Side-chain substitutions in a minibinder against an HTH HARE-type domain-containing protein

The target is an HTH HARE-type domain-containing protein from Bacillales.

Target sequence: MQEEFKLNEQTLKFIIDFERGVESGKCFTIQELVDIFKTSHFHKAKFDTYKKTPNNSMWYAIRRSENWIKVKNGGTYMKK

Starting binder sequence: QTEDELDSSAGVLLSETLFSNGPKAFLKVLKKVLKEYAKDEERLKMVIKVLEYVLESTIDNYAEEVSEKKAKKVMKKLKKIVKKFQ

Predicted structure:
């Protein structure tokens, strides 16, 4: 449980950092964001052993940042 | 369809529904997803496996952000619905 909140903390920190460099109107899928997160220093190898997935955590981070718009074609988010 | 793809498609849809439209709409969409997969027992087992851990996670987030009381109620109903498909 504590470790699962650590994943949510890191995905949020990642998104806040990553979005600063993203041009308005650019789109990403949740999976693309997770793939980039896994190459970043926010990702820890132990997260790969958790039941909680980076995909759900990333979606939640995107929601909390409030700087992204859902694209109707499913699973894709656009930088405001 | 892989576990990651299911997480990113059905899991995201259900998570968005819970936060945007509330527990009643969430449970309605959950039933639709399970009914679609109920036609194939192997796919249904995989969907239930993936959705249980993804939805447990998203309901925990809902409890933290929105309401612990509503989260406990929707978790009970989620488990009841999933049990009917097993």
């Amino acid at each position: 449980m504590q470790e699962e909140f650590k994943l949510n903390e890191q995905t949020l920190k990642f998104i806040i950092d990553f979005e600063r460099g993203v041009e308005s109107g650019k789109c990403f899928t949740i999976q693309e964001l997770v793939d980039i997160f896994k190459t970043s220093h926010f990702h820890k190898a132990k997260f790969d052993t958790y039941k909680k997935t980076p995909n759900n955590s990333m979606w939640y981070a995107i929601r909390r940042s409030e700087n992204w718009i859902k694209v109707k074609n499913g699973g894709t988010y656009m930088k405001k | 369809q892989t576990e990651d793809e299911l997480d990113s498609s059905a899991g995201v849809l259900l998570s968005e529904t819970l936060f945007s439209n509330g527990p009643k709409a969430f449970l309605k969409v959950l039933k639709k997803v399970l009914k679609e997969y109920a036609k194939d027992e192997e796919r249904l087992k995989m969907v239930i496996k993936v959705l249980e851990y993804v939805l447990e996670s998203t309901i925990d987030n809902y409890a933290e952000e929105v309401s612990e009381k509503k989260a406990k109620k929707v978790m009970k109903k989620l488990k009841k619905i999933v049990k009917k498909f097993q």

Structures and outcomes alike are computed rather than measured, with each substitution judged from the modelled interface.

1. Isoleucine in place of Asn61, in helix 3 of the binder, is disfavored by the calculation relative to the starting design, which remains the reference. The asparagine hydrogen-bonds to target Asn8 and rests against target Tyr60. Isoleucine is similar in size but branched and nonpolar, so it cannot supply that hydrogen bond. The variant has no reliable placement on the target, which leaves the missing amide a plausible but unconfirmed cause.

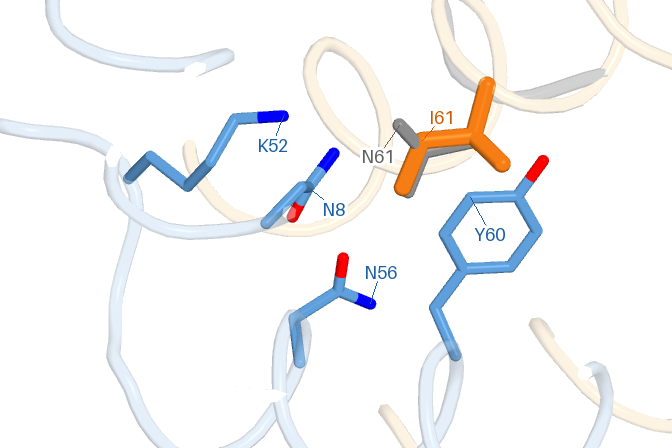
Isoleucine (orange) in place of binder Asn61 (gray), overlaid on the earlier design's pose, with target Asn8, Lys52, Asn56 and Tyr60 in blue. Only one of the repeated predictions is pictured each time, with dashes for its possible hydrogen bonds; the description keeps to bonds found in a majority of the models.

2. Glutamate in place of Asp4 and serine in place of Gly11, both in binder helix 1, are together strongly favored, and the variant becomes the reference. Asp4 only grazes target Gln31 and Asn55, whereas the longer glutamate lies against target Thr53. Gly11 has no lasting partner, but serine meets target Asn55 and Asn56 and may also steady the helix. Binder Asp7 and Ser8 gain hydrogen bonds to target Thr53, although Ser8, Val12 and Ser15 give up other contacts. Neither substitution can be credited alone.

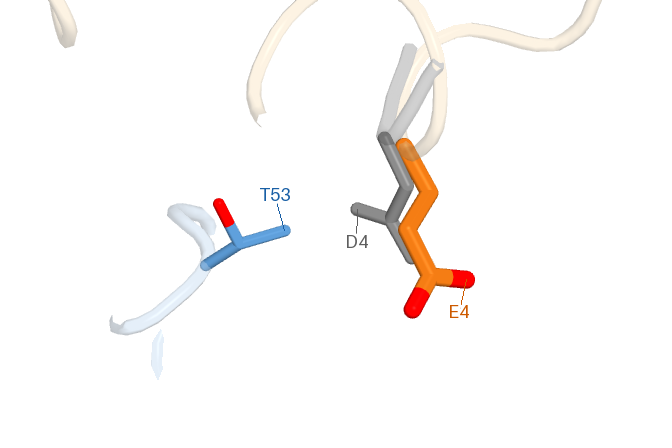
Glutamate in place of binder Asp4 beside target Thr53, with the old binder overlaid on the new pose.

3. The calculation strongly disfavors tyrosine in place of Asn61 in binder helix 3. In the reference, the asparagine now hydrogen-bonds to target Asn56 as well as Asn8, while touching Tyr60. Tyrosine keeps the contacts with Asn8 and Tyr60 but loses the bond to Asn56, and binder Asp7 loosens its hold on target Lys52 and Thr53. The large ring probably cannot bridge the target asparagines as a compact amide does.

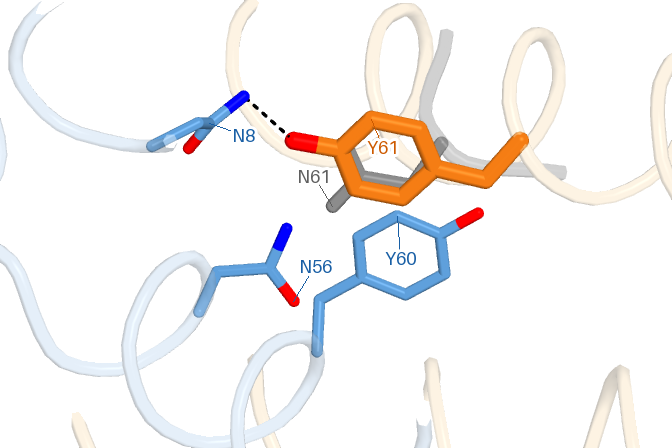
Tyrosine in place of binder Asn61, with target Asn8, Asn56 and Tyr60.

4. With asparagine in place of Ser11 in binder helix 1, the variant is disfavored. Like serine, the new side chain sits against target Asn55 and Asn56, and it adds hydrogen bonds to target Thr53 and Asn56. However, binder Glu4 leaves target Thr53, and binder Asp7 loses target Lys52 and the Thr53 backbone. The larger residue seems to make its own bonds at its neighbors' expense, so serine stays.

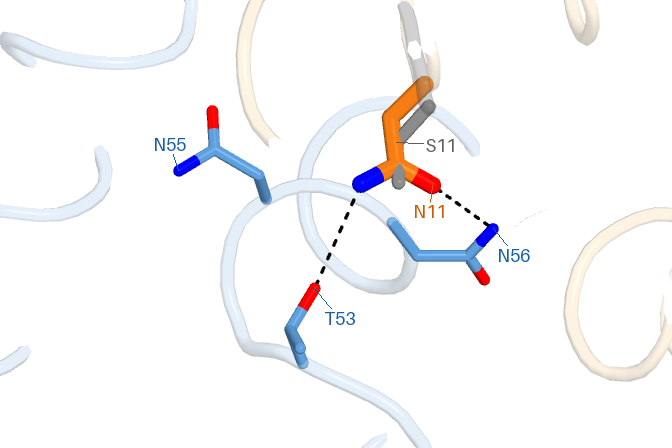
Asparagine in place of binder Ser11, with target Thr53, Asn55 and Asn56.

5. Leucine in place of Ala10 in binder helix 1 is favored by the calculation and is carried into the reference. Neither residue makes a persistent contact with the target, so direct contacts do not explain the result. Nearby, binder Ser8 moves its hydrogen bond from target Thr53 to Asn55, and binder Ser15 regains a bond to target Asn56. Leucine may act indirectly, by adjusting how helix 1 sits within the binder.

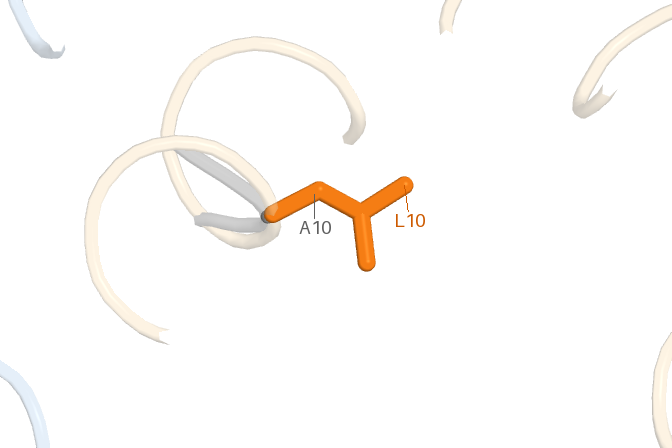
Leucine in place of binder Ala10, with no target residue near enough to be drawn.

6. Arginine in place of Glu64 in binder helix 3 is strongly disfavored. The glutamate lies against target Tyr60 and hydrogen-bonds to it. Arginine abandons that ring for target Phe5, while binder Val12 loses target Gly74 and the backbone of binder Val54 loses its bond to target Asn56. Losing Tyr60 is a likely cost, and the reversed charge may add to it, since this part of the target carries its own Arg63 and Arg64.

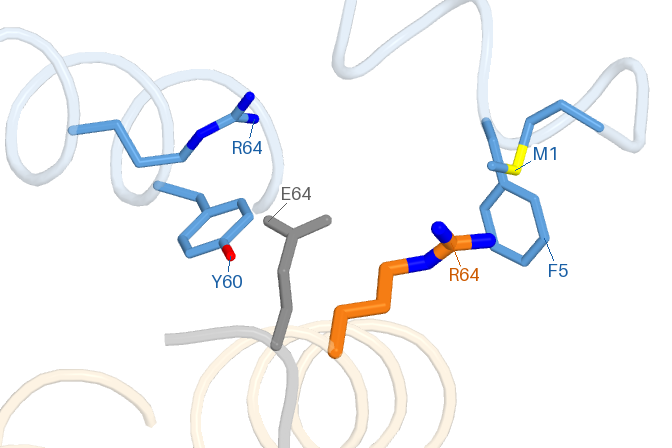
Arginine in place of binder Glu64, with target Met1, Phe5, Tyr60 and Arg64.

7. A variant combining histidine in place of Glu4 in binder helix 1 with serine in place of Glu64 in helix 3 is disfavored. Histidine preserves the contact with target Thr53. Serine, much shorter than glutamate, hardly reaches target Tyr60, which hydrogen-bonds to binder Glu65 instead. The loss at position 64 is the more visible change and agrees with variant 6, but the effects of the paired substitutions cannot be separated.

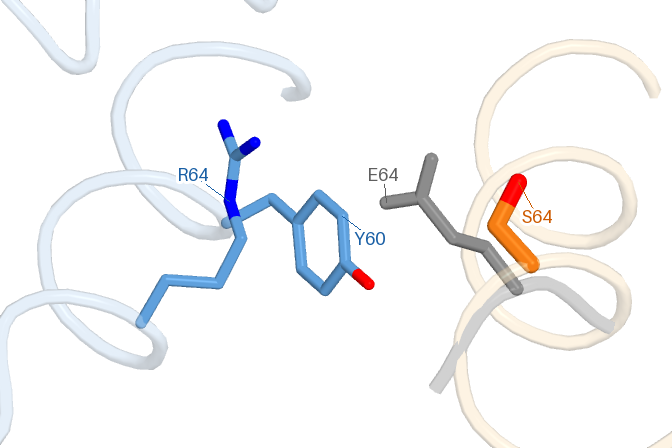
Serine in place of binder Glu64, with target Tyr60 and Arg64.

8. Glutamine in place of Asn61 in binder helix 3 is disfavored by a wide margin. The variant cannot be positioned on the target with confidence, so its contacts are unknown. Glutamine offers the same amide as asparagine, one methylene farther from the backbone. This suggests that linking target Asn8 and Asn56 beside Tyr60 depends on exact reach as well as on polarity.

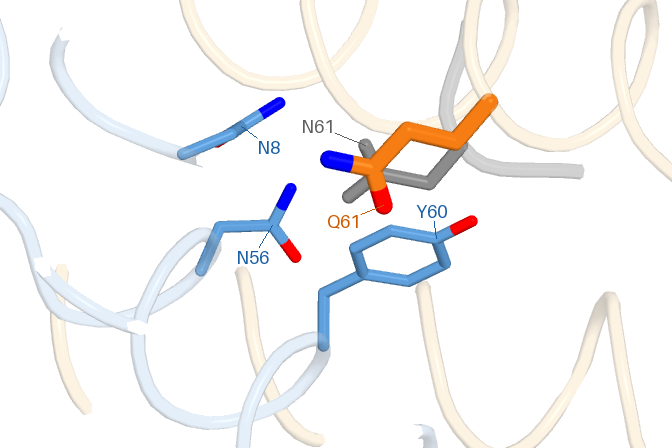
Glutamine in place of binder Asn61, with target Asn8, Asn56 and Tyr60.

9. For tryptophan in place of Phe19 in binder helix 1, the calculation is strongly unfavorable. Either ring lies against target Trp59, Tyr60 and Arg63. The losses appear farther along the helix, where binder Glu4 and Asp7 each give up a contact with target Thr53, and binder Ser8 no longer rests on target Asn55. The bulkier indole may lever the helix out of position, a cost apparently not repaid by a new bond from binder Glu65 to target Tyr60.

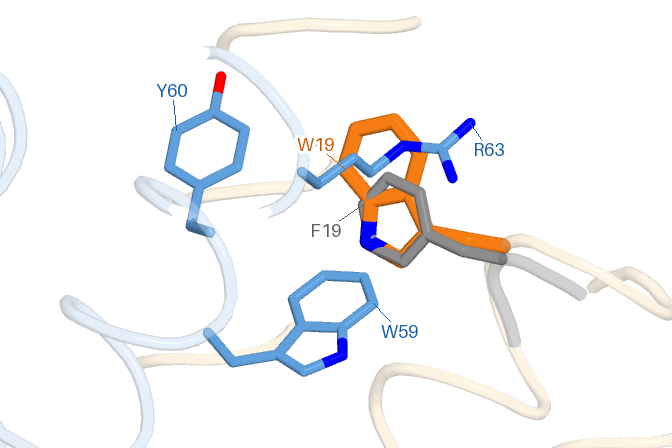
Tryptophan in place of binder Phe19, with target Trp59, Tyr60 and Arg63.

10. Leucine in place of Ser57 together with isoleucine in place of Asn61, a turn apart in binder helix 3, is strongly disfavored. Both original residues engage target Asn56, and the variant yields no dependable model of the complex. Nonpolar side chains probably leave this polar patch short of partners. Isoleucine alone is already disfavored in variant 1, but on a different reference, so the share due to leucine is uncertain.

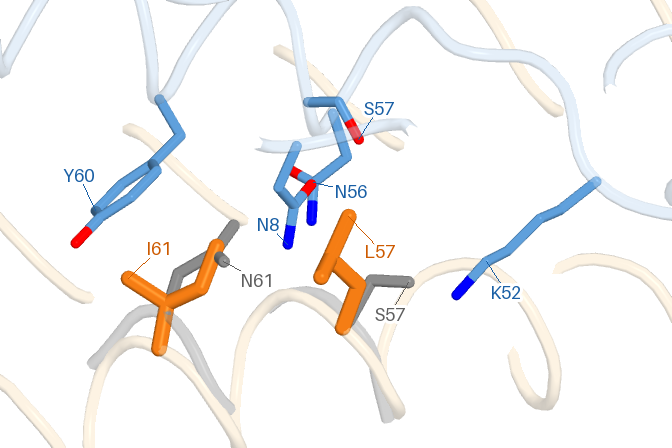
Leucine and isoleucine in place of binder Ser57 and Asn61, with target Asn8, Lys52, Asn56, Ser57 and Tyr60.

11. The calculation disfavors glutamate in place of Asp7 in binder helix 1. Aspartate fits against the target loop at Lys52 and Thr53, hydrogen-bonding to both the backbone and the side chain of the threonine. Glutamate still touches Thr53 but forms neither bond, and binder Glu4, Ser8 and Val54 also lose contacts. Since the charge is unchanged, the extra length probably carries the carboxylate past its partners.

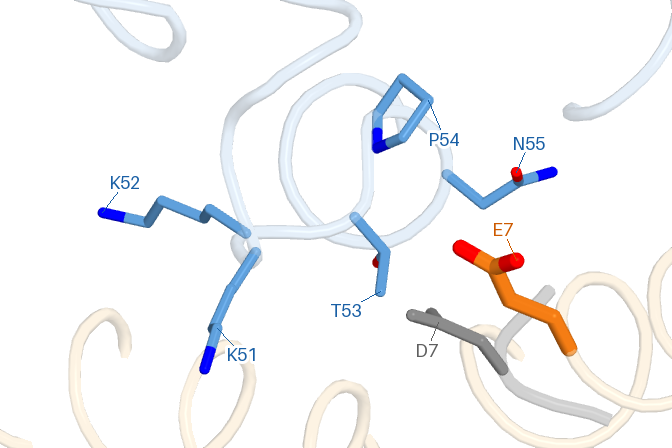
Glutamate in place of binder Asp7, with target Lys51, Lys52, Thr53, Pro54 and Asn55.

12. With glutamate in place of Ser20 in binder helix 1, the variant is favored and becomes the reference. Serine has no consistent contact with the target. Glutamate reaches Lys70 on a target strand, lying along it and forming a salt bridge, while the other contacts are undisturbed. The gain most likely comes from giving this lysine another acidic partner alongside binder Glu16.

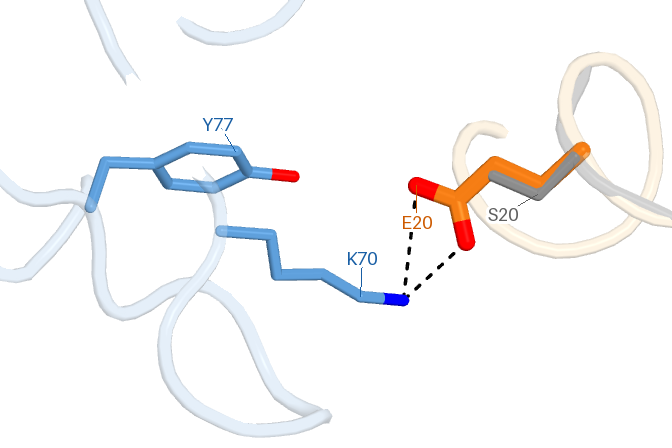
Glutamate in place of binder Ser20, with target Lys70 and Tyr77.

13. Arginine in place of Glu20, at the same binder position, is disfavored. The salt bridge disappears, and the positive side chain only brushes target Lys70. Binder Glu16 also rearranges, exchanging its bonds to the backbone of target Gly74 and Gly75 for new contacts with target Trp59 and Lys70. Taken with serine and glutamate, this result suggests that position 20 benefits from negative charge and that length alone is insufficient.

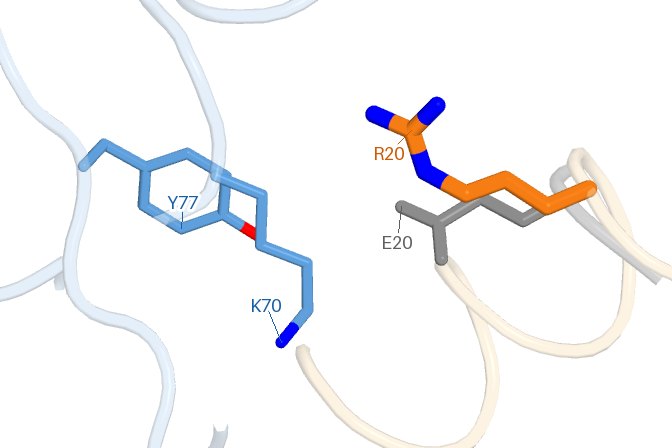
Arginine in place of binder Glu20, with target Lys70 and Tyr77.

14. A variant with arginine in place of Ser57 in binder helix 3 is disfavored. Arginine retains the serine's contact with target Asn56 and extends to target Glu4, though without forming a salt bridge. Hydrogen bonds are lost between binder Asp7 and the target Thr53 backbone, and between the binder Val54 backbone and target Asn56. The added bulk may disturb this close fit, outweighing a new salt bridge from the binder's own Glu4 to target Lys38.

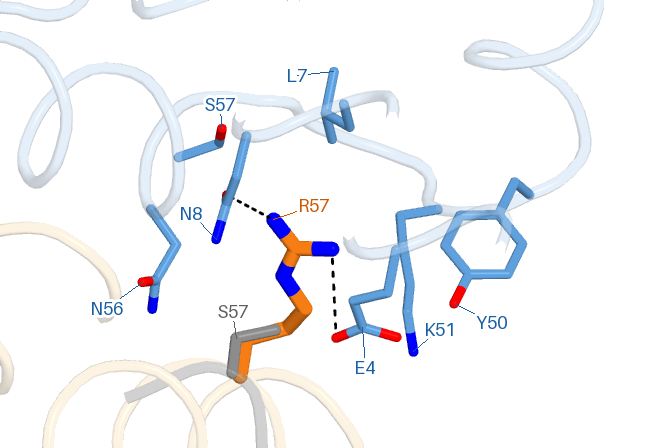
Arginine in place of binder Ser57, with target residues including Glu4, Asn8, Lys51 and Asn56.

15. Tyrosine in place of Glu65 in binder helix 3 leaves the calculation essentially indifferent, and the reference keeps glutamate. Both side chains lie against target Tyr60 and Arg63. Tyrosine gives up the salt bridge to Arg63 and adds contact with target Arg64, while binder Ser15 loses its bond to target Asn56. Broader packing by the ring appears to offset the lost polar interactions.

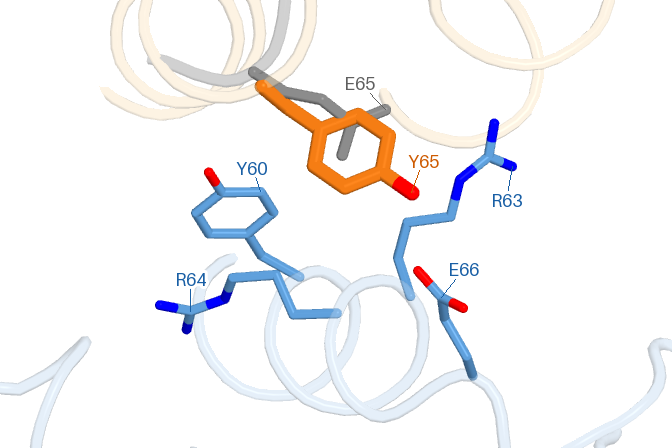
Tyrosine in place of binder Glu65, with target Tyr60, Arg63, Arg64 and Glu66.

16. Leucine in place of Val54 in binder helix 3 is disfavored by the calculation. Valine engages target Asn56 through a backbone hydrogen bond, which gives way to simple packing with leucine. Binder Ser57 also loses target Asn56, and binder Ser8 loses target Asn55. The longer side chain may crowd these asparagines, an example of how a substitution can affect a bond made by the main chain.

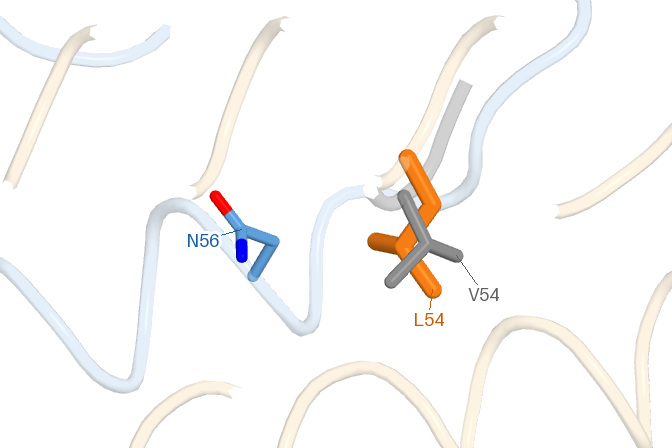
Leucine in place of binder Val54, with target Asn56.

17. The calculation disfavors isoleucine in place of Glu16 in binder helix 1. Glutamate lies against target Trp59, forms a salt bridge with target Lys70, and hydrogen-bonds to target Tyr77 and the backbone of Gly74 and Gly75. Isoleucine touches Trp59 and Gly74 but makes none of the polar interactions, and binder Val12 loses its contact with Gly74. Nonpolar contact seems unable to replace a carboxylate so well surrounded by donors.

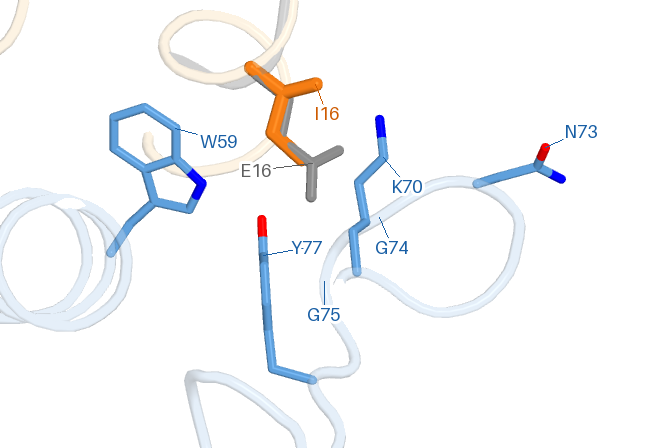
Isoleucine in place of binder Glu16, with target Trp59, Lys70, Asn73, Gly74, Gly75 and Tyr77.

The best design of the series is variant 12, which carries glutamate in place of Asp4, leucine in place of Ala10, serine in place of Gly11 and glutamate in place of Ser20. It is strongly favored over the starting design, and its interface is predicted with confidence.

Final binder sequence: QTEEELDSSLSVLLSETLFENGPKAFLKVLKKVLKEYAKDEERLKMVIKVLEYVLESTIDNYAEEVSEKKAKKVMKKLKKIVKKFQ

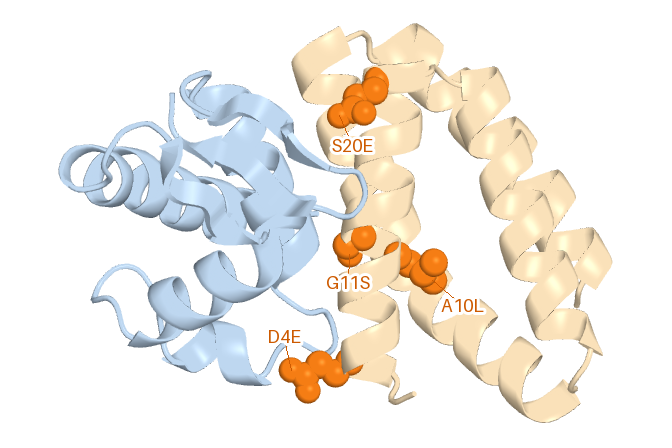
The whole final complex, with the target in pale blue, the binder in pale orange and the side chains that differ from the start as orange spheres.

The predictions favor a binder that presents closely sized, mostly polar side chains from helices 1 and 3. On helix 1, they favor the short Asp7 against target Thr53, the small Ser11 beside target Asn55 and Asn56, and Phe19 against target Trp59, Tyr60 and Arg63. Glutamates at binder positions 16 and 20 suit target Lys70. Binder Leu10 appears to help indirectly, while the gain from Glu4 is seen only jointly with Ser11.

On helix 3, the predictions prefer Asn61, linking target Asn8 and Asn56, to every alternative tried. They also favor compact Val54 and Ser57 beside target Asn56, and Glu64 at target Tyr60, while position 65 accepts glutamate or tyrosine. They weigh against arginine at binder positions 20, 57 and 64, isoleucine at 16 and 61, and even conservative enlargement at 7, 11, 19, 54 and 61, where added size tends to cost contacts already in place.